Reading a nanobody interface on a DUF5678 protein

The target is a bacterial DUF5678 domain-containing protein, and the sequence shown may be just one domain of it. Its binding site combines a helical face, a short strand and neighboring loops, with aromatic, aliphatic and charged side chains.

Target sequence: MAQQHQIPPVIMEEMTDPEELAKAQIQDARFDRNWTWFKTHSAEVYAHRGKCICVAGEELFVADTPEEVVALSEAAHPEDDGRLVQYIPKEKAVRIYANFR

Starting nanobody sequence: QVQLAESGGGLVQPGGSLRLSCSASGGTSRFFHWGWYRQAPGKQRELVASIDLFFGPSTNYADSVKGRFTISRDNVEKRVYLEMNNLKPEDTAVYYCNAEFNLFGYWGQGTQVTVSS

This is the structural model for those sequences.
Amino acid sequence: MAQQHQIPPVIMEEMTDPEELAKAQIQDARFDRNWTWFKTHSAEVYAHRGKCICVAGEELFVADTPEEVVALSEAAHPEDDGRLVQYIPKEKAVRIYANFR
Amino acid sequence: QVQLAESGGGLVQPGGSLRLSCSASGGTSRFFHWGWYRQAPGKQRELVASIDLFFGPSTNYADSVKGRFTISRDNVEKRVYLEMNNLKPEDTAVYYCNAEFNLFGYWGQGTQVTVSS
């Protein structure tokens, strides 16, 4: 990315802003609820081979693309900014280069 | 914005050890995947080691480093390490930290590791 040659001035102000910290904590708590739901329903989630999944509002959504599955979840749970989004591969694959796609 | 920062690189003699560290700041600390990659001059970037939490937990290593390198994370999952032992000249490369969250991948700027006598 072309930003590598720039040394950011100081980003430490973001780390001390109490309002930003509170928003991050709320978002993390929403994500943790969805992650806990996923962990207790993981067999169901993994069965959707070749699909994109989203857990939002402790509810599972499935679609062919990330854009579709996010749209479904946002329509049902517009206030949940802690959604979990993942692609379930058709086969269990060894991750050799995680960002290729 | 998530930012990754590597540290711990340097110059070391063959047979020596280094410990690389990568920390994430900004945004979530709930990454599903951490990886260390390396790139030597004139070569393609290659996976060295990874941790996957979504499909795991599981770890994976390139054959060239098995038994010598160990990937780990701390208990708050905001940092990942690469313990490198019995280093060889062919381990010389820029090492990059990678993390993934919700199908987005993030990369650090890299840290140079040079193994030379």

The structures here are modeled, so read every effect on binding as a prediction, not a measurement. Numbering runs sequentially along each chain, without an antibody scheme. Every change is in the nanobody, whose binding loops are CDR1, CDR2 and CDR3. Each mutant is compared with the parent, the best design so far.

What happens in CDR3 with phenylalanine in place of Glu100, tryptophan in place of Asn102 and threonine in place of Tyr106?

Prediction: The mutant binds far more weakly. In the parent, Glu100 forms a salt bridge with target Arg95, and Asn102 hydrogen-bonds to the backbone of target Arg83 and Val85. Aromatic replacements probably cannot reproduce these links, though the mutant has no reliable pose to confirm it.

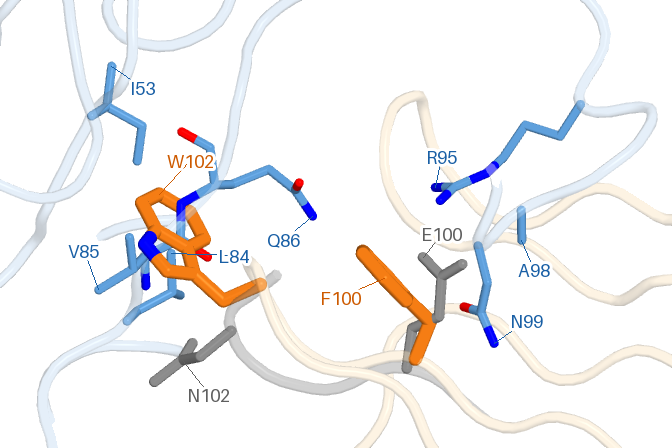
Tryptophan in place of Asn102 and phenylalanine in place of Glu100 near target Val85 and Arg95, with old side chains gray, new ones orange and target residues blue. In every panel, a dashed line is a polar contact in that particular model; the description keeps to bonds found in a majority of the models.

How does the parent respond to lysine in place of both His33 and Gly105, plus tryptophan in place of Tyr106?

Prediction: Binding is weaker. His33 rests against target Arg95, whereas Lys33 finds no lasting partner. Trp106 reaches target His5 and Lys105 grazes the same N-terminal stretch, but the pose shifts and binder Phe54 loses its contact with target Ile88 and its backbone hydrogen bond to Tyr46. The peripheral gains apparently do not cover these losses.

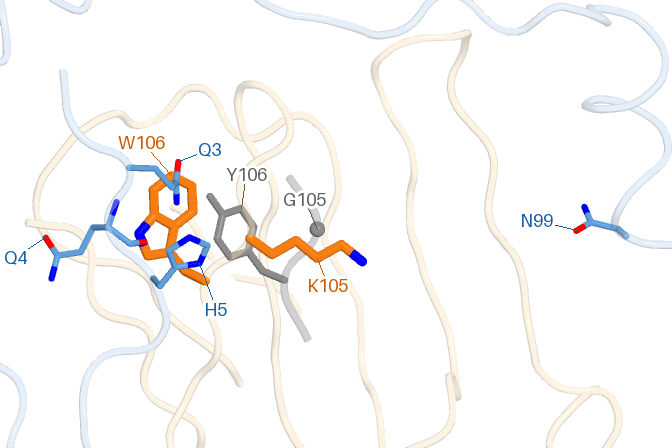
Lysine in place of Gly105 and tryptophan in place of Tyr106, with target Gln3, Gln4, His5 and Asn99.

What about histidine in place of Asp52 and arginine in place of Asn98?

Prediction: This mutant binds more weakly. Arg98 gains a hydrogen bond to target Asn99, while His52 only brushes the target, as Asp52 does. In the shifted pose, binder Phe32 leaves target Leu84 and binder Phe54 leaves Ile88, so lost hydrophobic packing may outweigh the new bond.

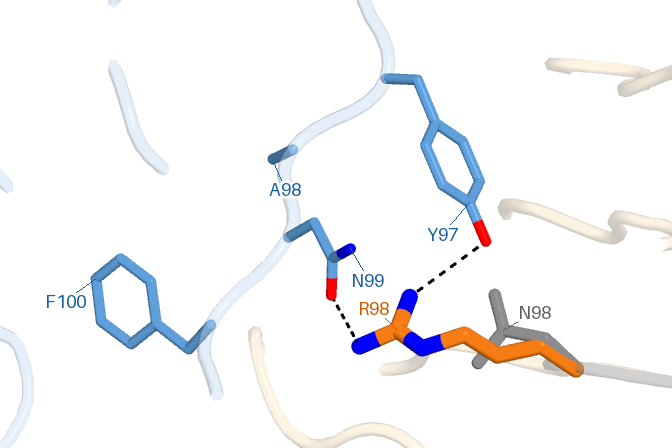
Arginine in place of Asn98, with target Tyr97, Ala98, Asn99 and Phe100.

What follows from glycine in place of Phe54, lysine in place of Leu103 and isoleucine in place of Gly105?

Prediction: Binding is much weaker, and the pose is uncertain. The parent's Phe54 lies among target Trp35, Phe38, Tyr46, Leu84, Gln86 and Ile88, while Leu103 meets target Pro66, Val85 and Gln86. Glycine would vacate one largely hydrophobic patch, and lysine would bring charge to the other.

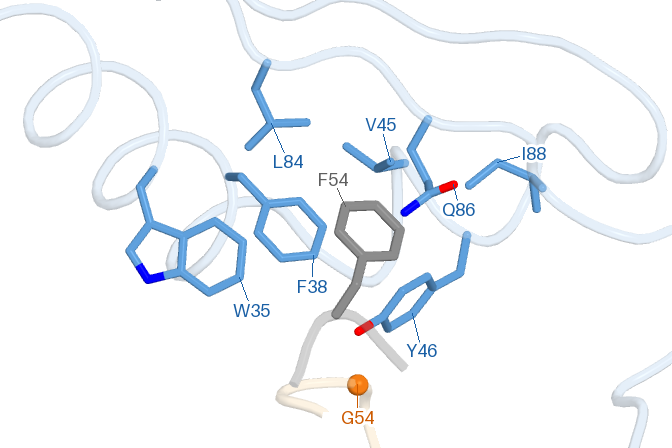
Glycine in place of Phe54, with target Trp35, Phe38, Tyr46 and Leu84.

How does CDR2 fare with alanine in place of Phe54 and glutamate in place of Phe55?

Prediction: The mutant binds more weakly. Phe55 normally lies against target Tyr46, Gln86 and Pro89, extending the surface Phe54 covers. A methyl group and a carboxylate probably cover it poorly, but the model cannot place this mutant reliably.

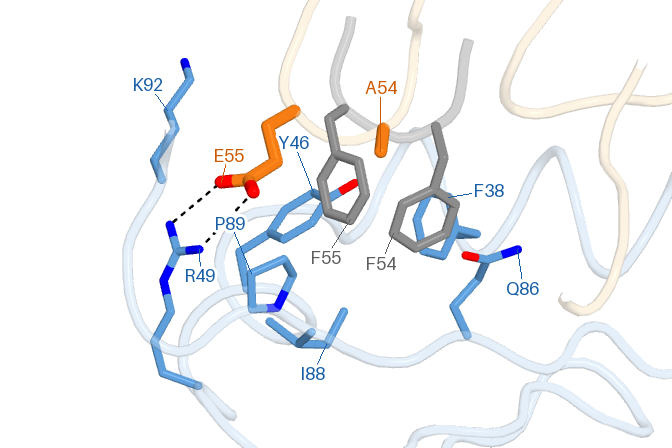
Alanine in place of Phe54 and glutamate in place of Phe55, with target Phe38, Tyr46, Gln86 and Pro89.

What is the effect of asparagine in place of Thr28, phenylalanine in place of Leu53 and arginine in place of Gly105?

Prediction: Weaker binding is expected, with no dependable pose. The original residues only graze target Asp28, Trp35 and Asn99, respectively, so their contacts do not explain the result.

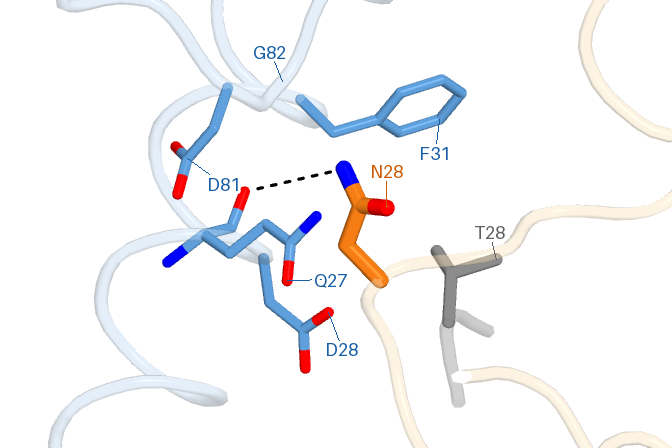
Asparagine in place of Thr28, near target Gln27, Asp28 and Phe31.

What comes of aspartate in place of Ser50, serine in place of Asp52 and tyrosine in place of Leu103?

Prediction: The mutant binds far more weakly and cannot be positioned with confidence. Of the three original residues, only Leu103 makes substantial contact. Its spot by target Pro66 and Val85 may not suit a larger ring with a hydroxyl group.

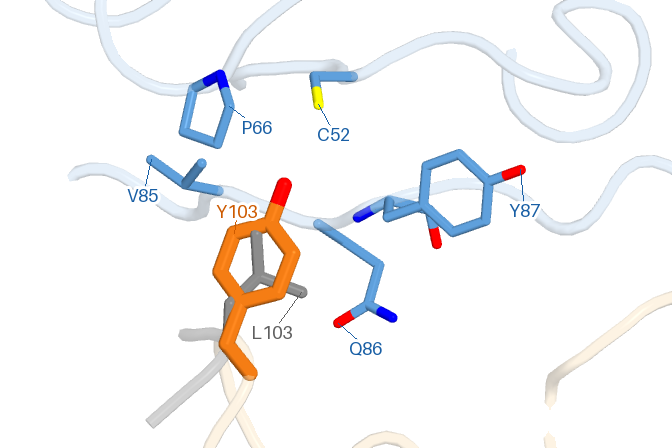
Tyrosine in place of Leu103, with target Pro66, Val85, Gln86 and Tyr87.

Where do methionine in place of both Asp52 and Phe54 and valine in place of Leu103 lead?

Prediction: Binding weakens sharply, without a settled pose. Positions 54 and 103 stay hydrophobic, so shape may matter too: methionine is more flexible than phenylalanine, and valine may be too short to span target Pro66, Val85 and Gln86.

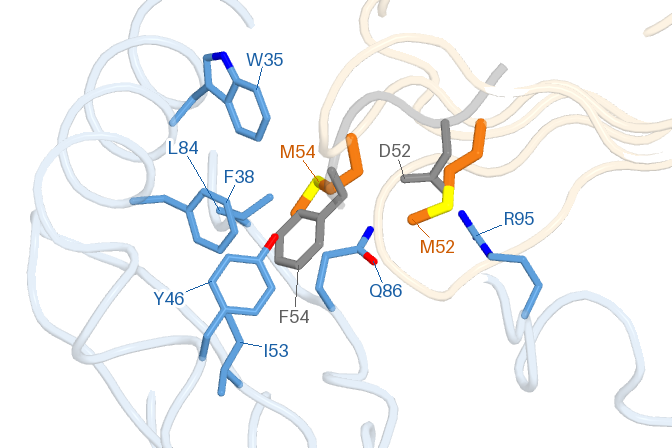
Methionine in place of Phe54 and Asp52, with target Trp35, Phe38, Tyr46 and Arg95.

What happens with valine in place of Arg30, leucine in place of Phe101 and phenylalanine in place of Leu103?

Prediction: This mutant binds much more weakly. Valine cannot keep Arg30's salt bridge to target Asp32, and the other changes reshape the side chains facing target Phe31 and Pro66. With no trustworthy pose, the blame cannot be divided.

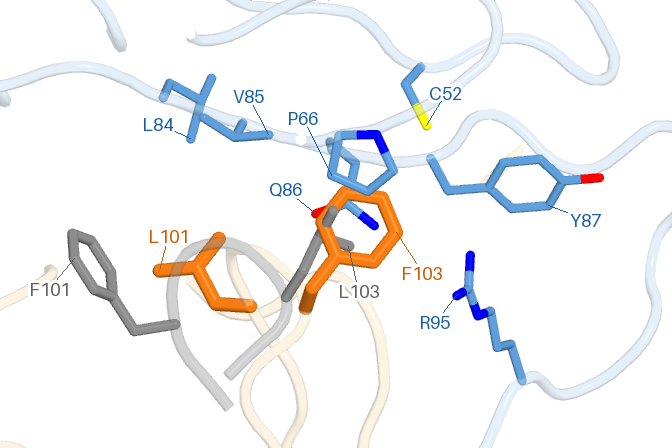
Phenylalanine in place of Leu103 and leucine in place of Phe101, with target Pro66, Leu84 and Val85.

How about histidine in place of Arg30, glutamine in place of Asp52 and leucine in place of Phe54?

Prediction: The mutant binds more weakly. His30 offers target Asp32 a hydrogen bond instead of a salt bridge, and Gln52 has no steady partner. In the shifted pose, Leu54 keeps target Trp35, Phe38 and Gln86 but loses Tyr46, Leu84 and Ile88. Binder Phe55 also loses target Gln86, and this overall thinning may explain the decline.

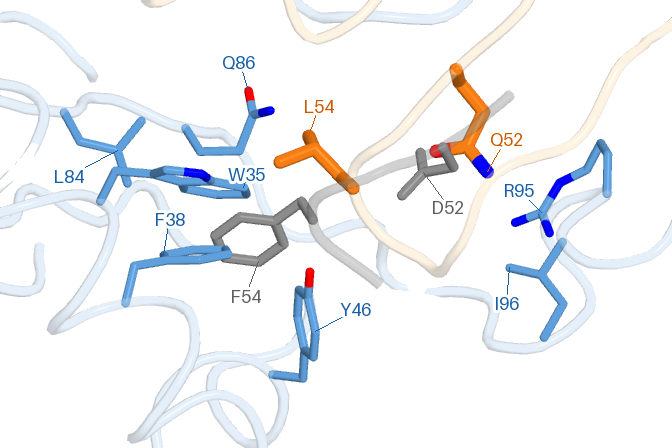
Leucine in place of Phe54 and glutamine in place of Asp52, with target Trp35, Phe38, Gln86 and Arg95.

What results from lysine in place of Arg30, serine in place of Phe55 and arginine in place of Leu103?

Prediction: Binding is far weaker, and the model settles on no pose. Lysine preserves the charge facing target Asp32. The likelier costs are losing the ring against target Tyr46 and Pro89 and bringing charge to target Pro66 and Val85.

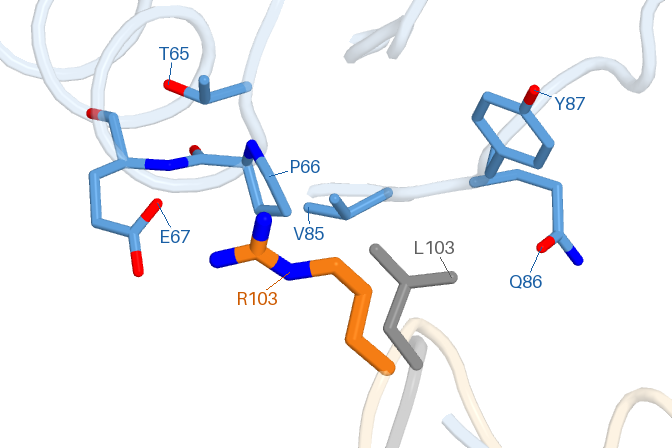
Arginine in place of Leu103, with target Pro66, Glu67, Val85 and Gln86.

What do aspartate in place of Arg30 and serine in place of Asp52 do together?

Prediction: They weaken binding greatly. Arg30 sits by target Asp28 and Asp32, so reversing its charge probably turns attraction into repulsion. The pose is unreliable, and the serine may contribute too.

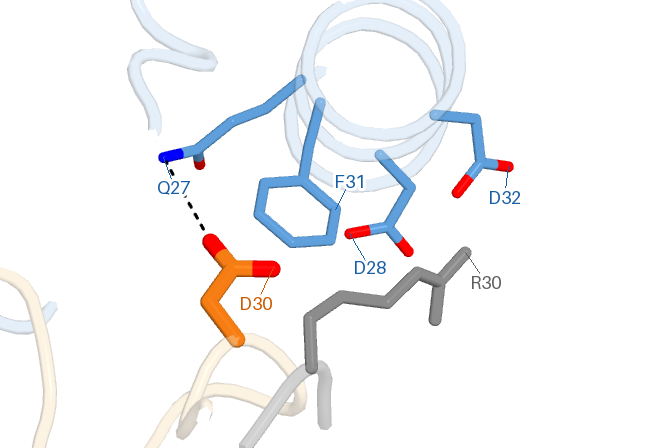
Aspartate in place of Arg30, with target Asp28, Phe31 and Asp32.

How does the nanobody take leucine in place of Asp52, tyrosine in place of Phe54 and tryptophan in place of Phe101?

Prediction: It binds much more weakly, with no clear placement. Tyrosine adds a hydroxyl where Phe54 is surrounded by target side chains, and tryptophan adds bulk against target Phe31. Crowding is plausible but unproven.

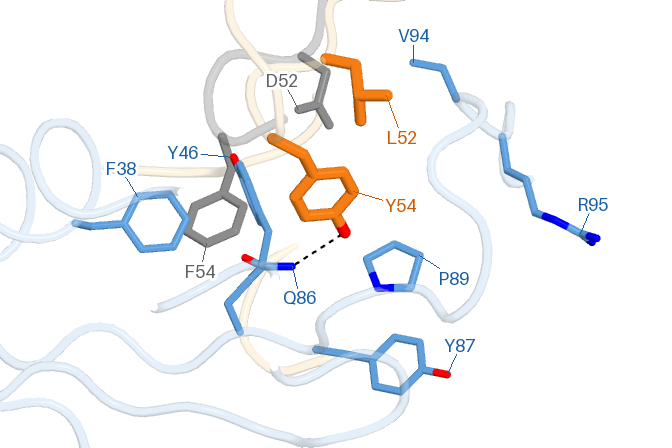
Tyrosine in place of Phe54 and leucine in place of Asp52, with target Phe38, Tyr46, Gln86 and Arg95.

What about alanine in place of Thr28, leucine in place of Phe54 and aspartate in place of Asn102?

Prediction: Far weaker binding is expected, and the pose is unresolved. Aspartate lacks asparagine's side-chain hydrogen bond donor, which could break the links to the backbone of target Arg83 and Val85. The other changes are not tested separately.

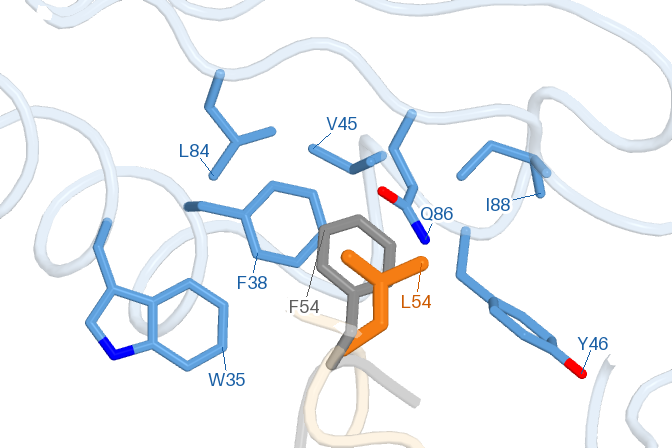
Leucine in place of Phe54, with target Trp35, Phe38, Tyr46 and Leu84.

What follows from serine in place of Phe32 and leucine in place of Phe54?

Prediction: The mutant binds more tightly and becomes the parent. Phe32's packing on target Phe31, Trp35 and Leu84 gives way to light contact from Ser32, and the pose shifts. Leu54 lies against target Trp35, Phe38, Leu84 and Gln86, and both it and binder Leu53 form backbone hydrogen bonds with target Lys39. Binder Arg30 trades target Asp28 for Trp35, and binder Phe55 gains target Phe38.

Leu54 also appears in two weaker mutants, so context seems to matter. Shrinking both rings may let CDR2 settle against the helix.

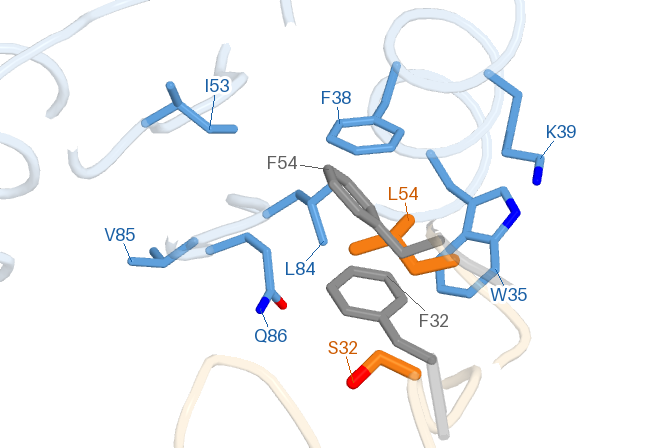
Leucine in place of Phe54 and serine in place of Phe32, with target Trp35, Phe38, Lys39 and Leu84.

How does this parent respond to lysine in place of Arg30, valine in place of Leu53 and leucine in place of Phe55?

Prediction: Binding is tighter, and all three changes carry forward. Lys30 keeps the salt bridge to target Asp32, and Val53 keeps its contacts with target Trp35 and Lys39. Leu55 gives up target Ile88 and Ile96 but holds Phe38, Tyr46, Gln86 and Pro89, adding a backbone hydrogen bond with Tyr46. As the pose shifts, binder Thr28 meets target Phe31, which position 30 leaves. Smaller side chains of similar character may together allow a closer fit.

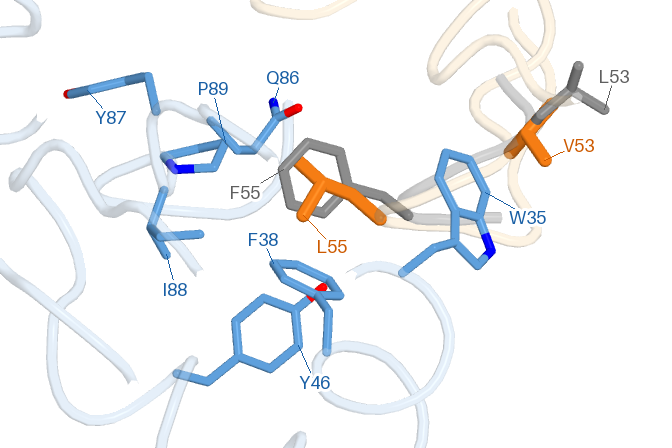
Leucine in place of Phe55 and valine in place of Leu53, with target Trp35, Phe38, Tyr46 and Pro89.

What happens with serine in place of His33, aspartate in place of Gly56 and valine in place of Phe101?

Prediction: This mutant binds more tightly and takes over as parent. Gly56 only skims target Lys39, whereas Asp56 forms a backbone hydrogen bond with target Tyr46 and rests against Lys92, whose opposite charge may help. Val101 still meets target Phe31, and position 33 has no steady contact before or after. The shifted pose costs binder Leu55 its bond to target Tyr46 and binder Asn102 its packing on target Leu84. Asp56 is a plausible source of the gain, though it is not tested alone.

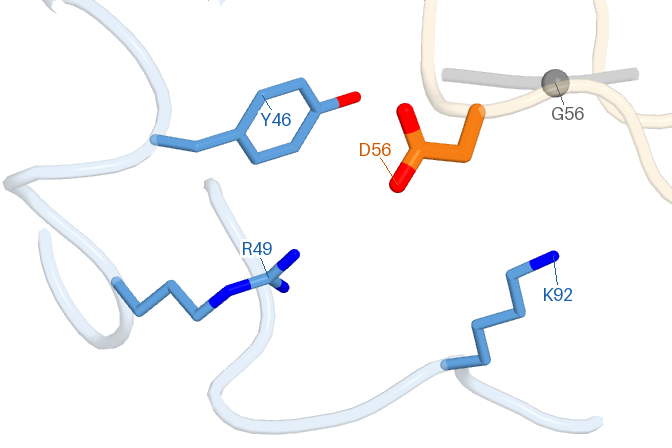
Aspartate in place of Gly56, with target Tyr46, Arg49 and Lys92.

What comes of arginine in place of Gly35 and threonine in place of Ser50?

Prediction: Binding is about the same, so the parent stays. The pose shifts, but neither new residue holds a target contact, and only Ser50's faint touch on target Arg95 is lost at these positions.

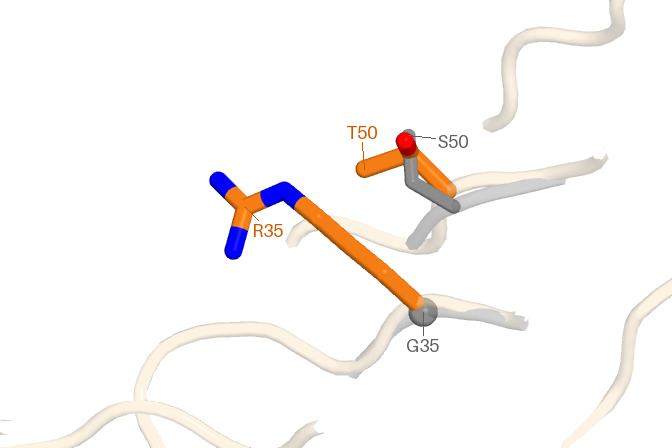
Threonine in place of Ser50 and arginine in place of Gly35, with no target residue close enough to draw.

The best design carries Lys30, Ser32, Ser33, Val53, Leu54, Leu55, Asp56 and Val101. It is predicted to bind far more tightly than the starting nanobody, with a confidently modeled interface.

Final nanobody sequence: QVQLAESGGGLVQPGGSLRLSCSASGGTSKFSSWGWYRQAPGKQRELVASIDVLLDPSTNYADSVKGRFTISRDNVEKRVYLEMNNLKPEDTAVYYCNAEVNLFGYWGQGTQVTVSS

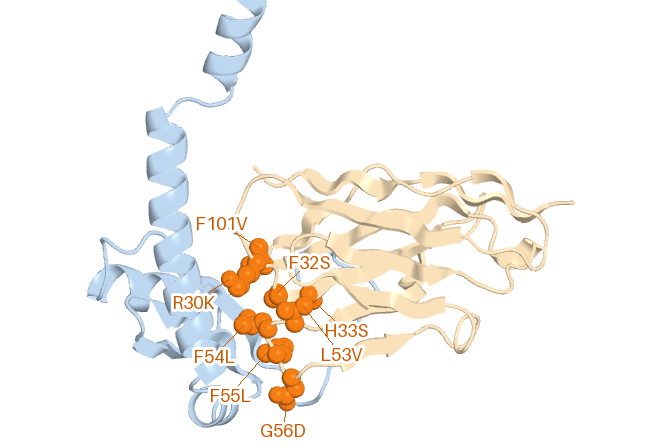
The final complex, with the target pale blue, the nanobody pale orange and the side chains that differ from the start as orange spheres.

For this target, the predictions favor compact hydrophobic side chains at binder positions 53 to 55, covering target Trp35, Phe38, Tyr46, Leu84 and Pro89, with backbone hydrogen bonds to Lys39. Leucine at 54 is favored alongside serine at 32. Around this center, they favor a positive charge at binder position 30 for target Asp32, Ser29 hydrogen-bonding to target Asp28 and Asp32, and aspartate at 56 by target Tyr46 and Lys92. In CDR3, they favor valine at 101 against target Phe31, asparagine at 102 for the backbone of target Arg83 and Val85, and leucine at 103 against target Pro66, Val85 and Gln86.

The predictions argue against removing or reversing the charge at 30, placing tiny or polar side chains at 54 and 55, replacing Asn102 or Leu103, and gaining edge contacts at the expense of central packing. Because every mutant combines changes, these preferences describe combinations more securely than single residues.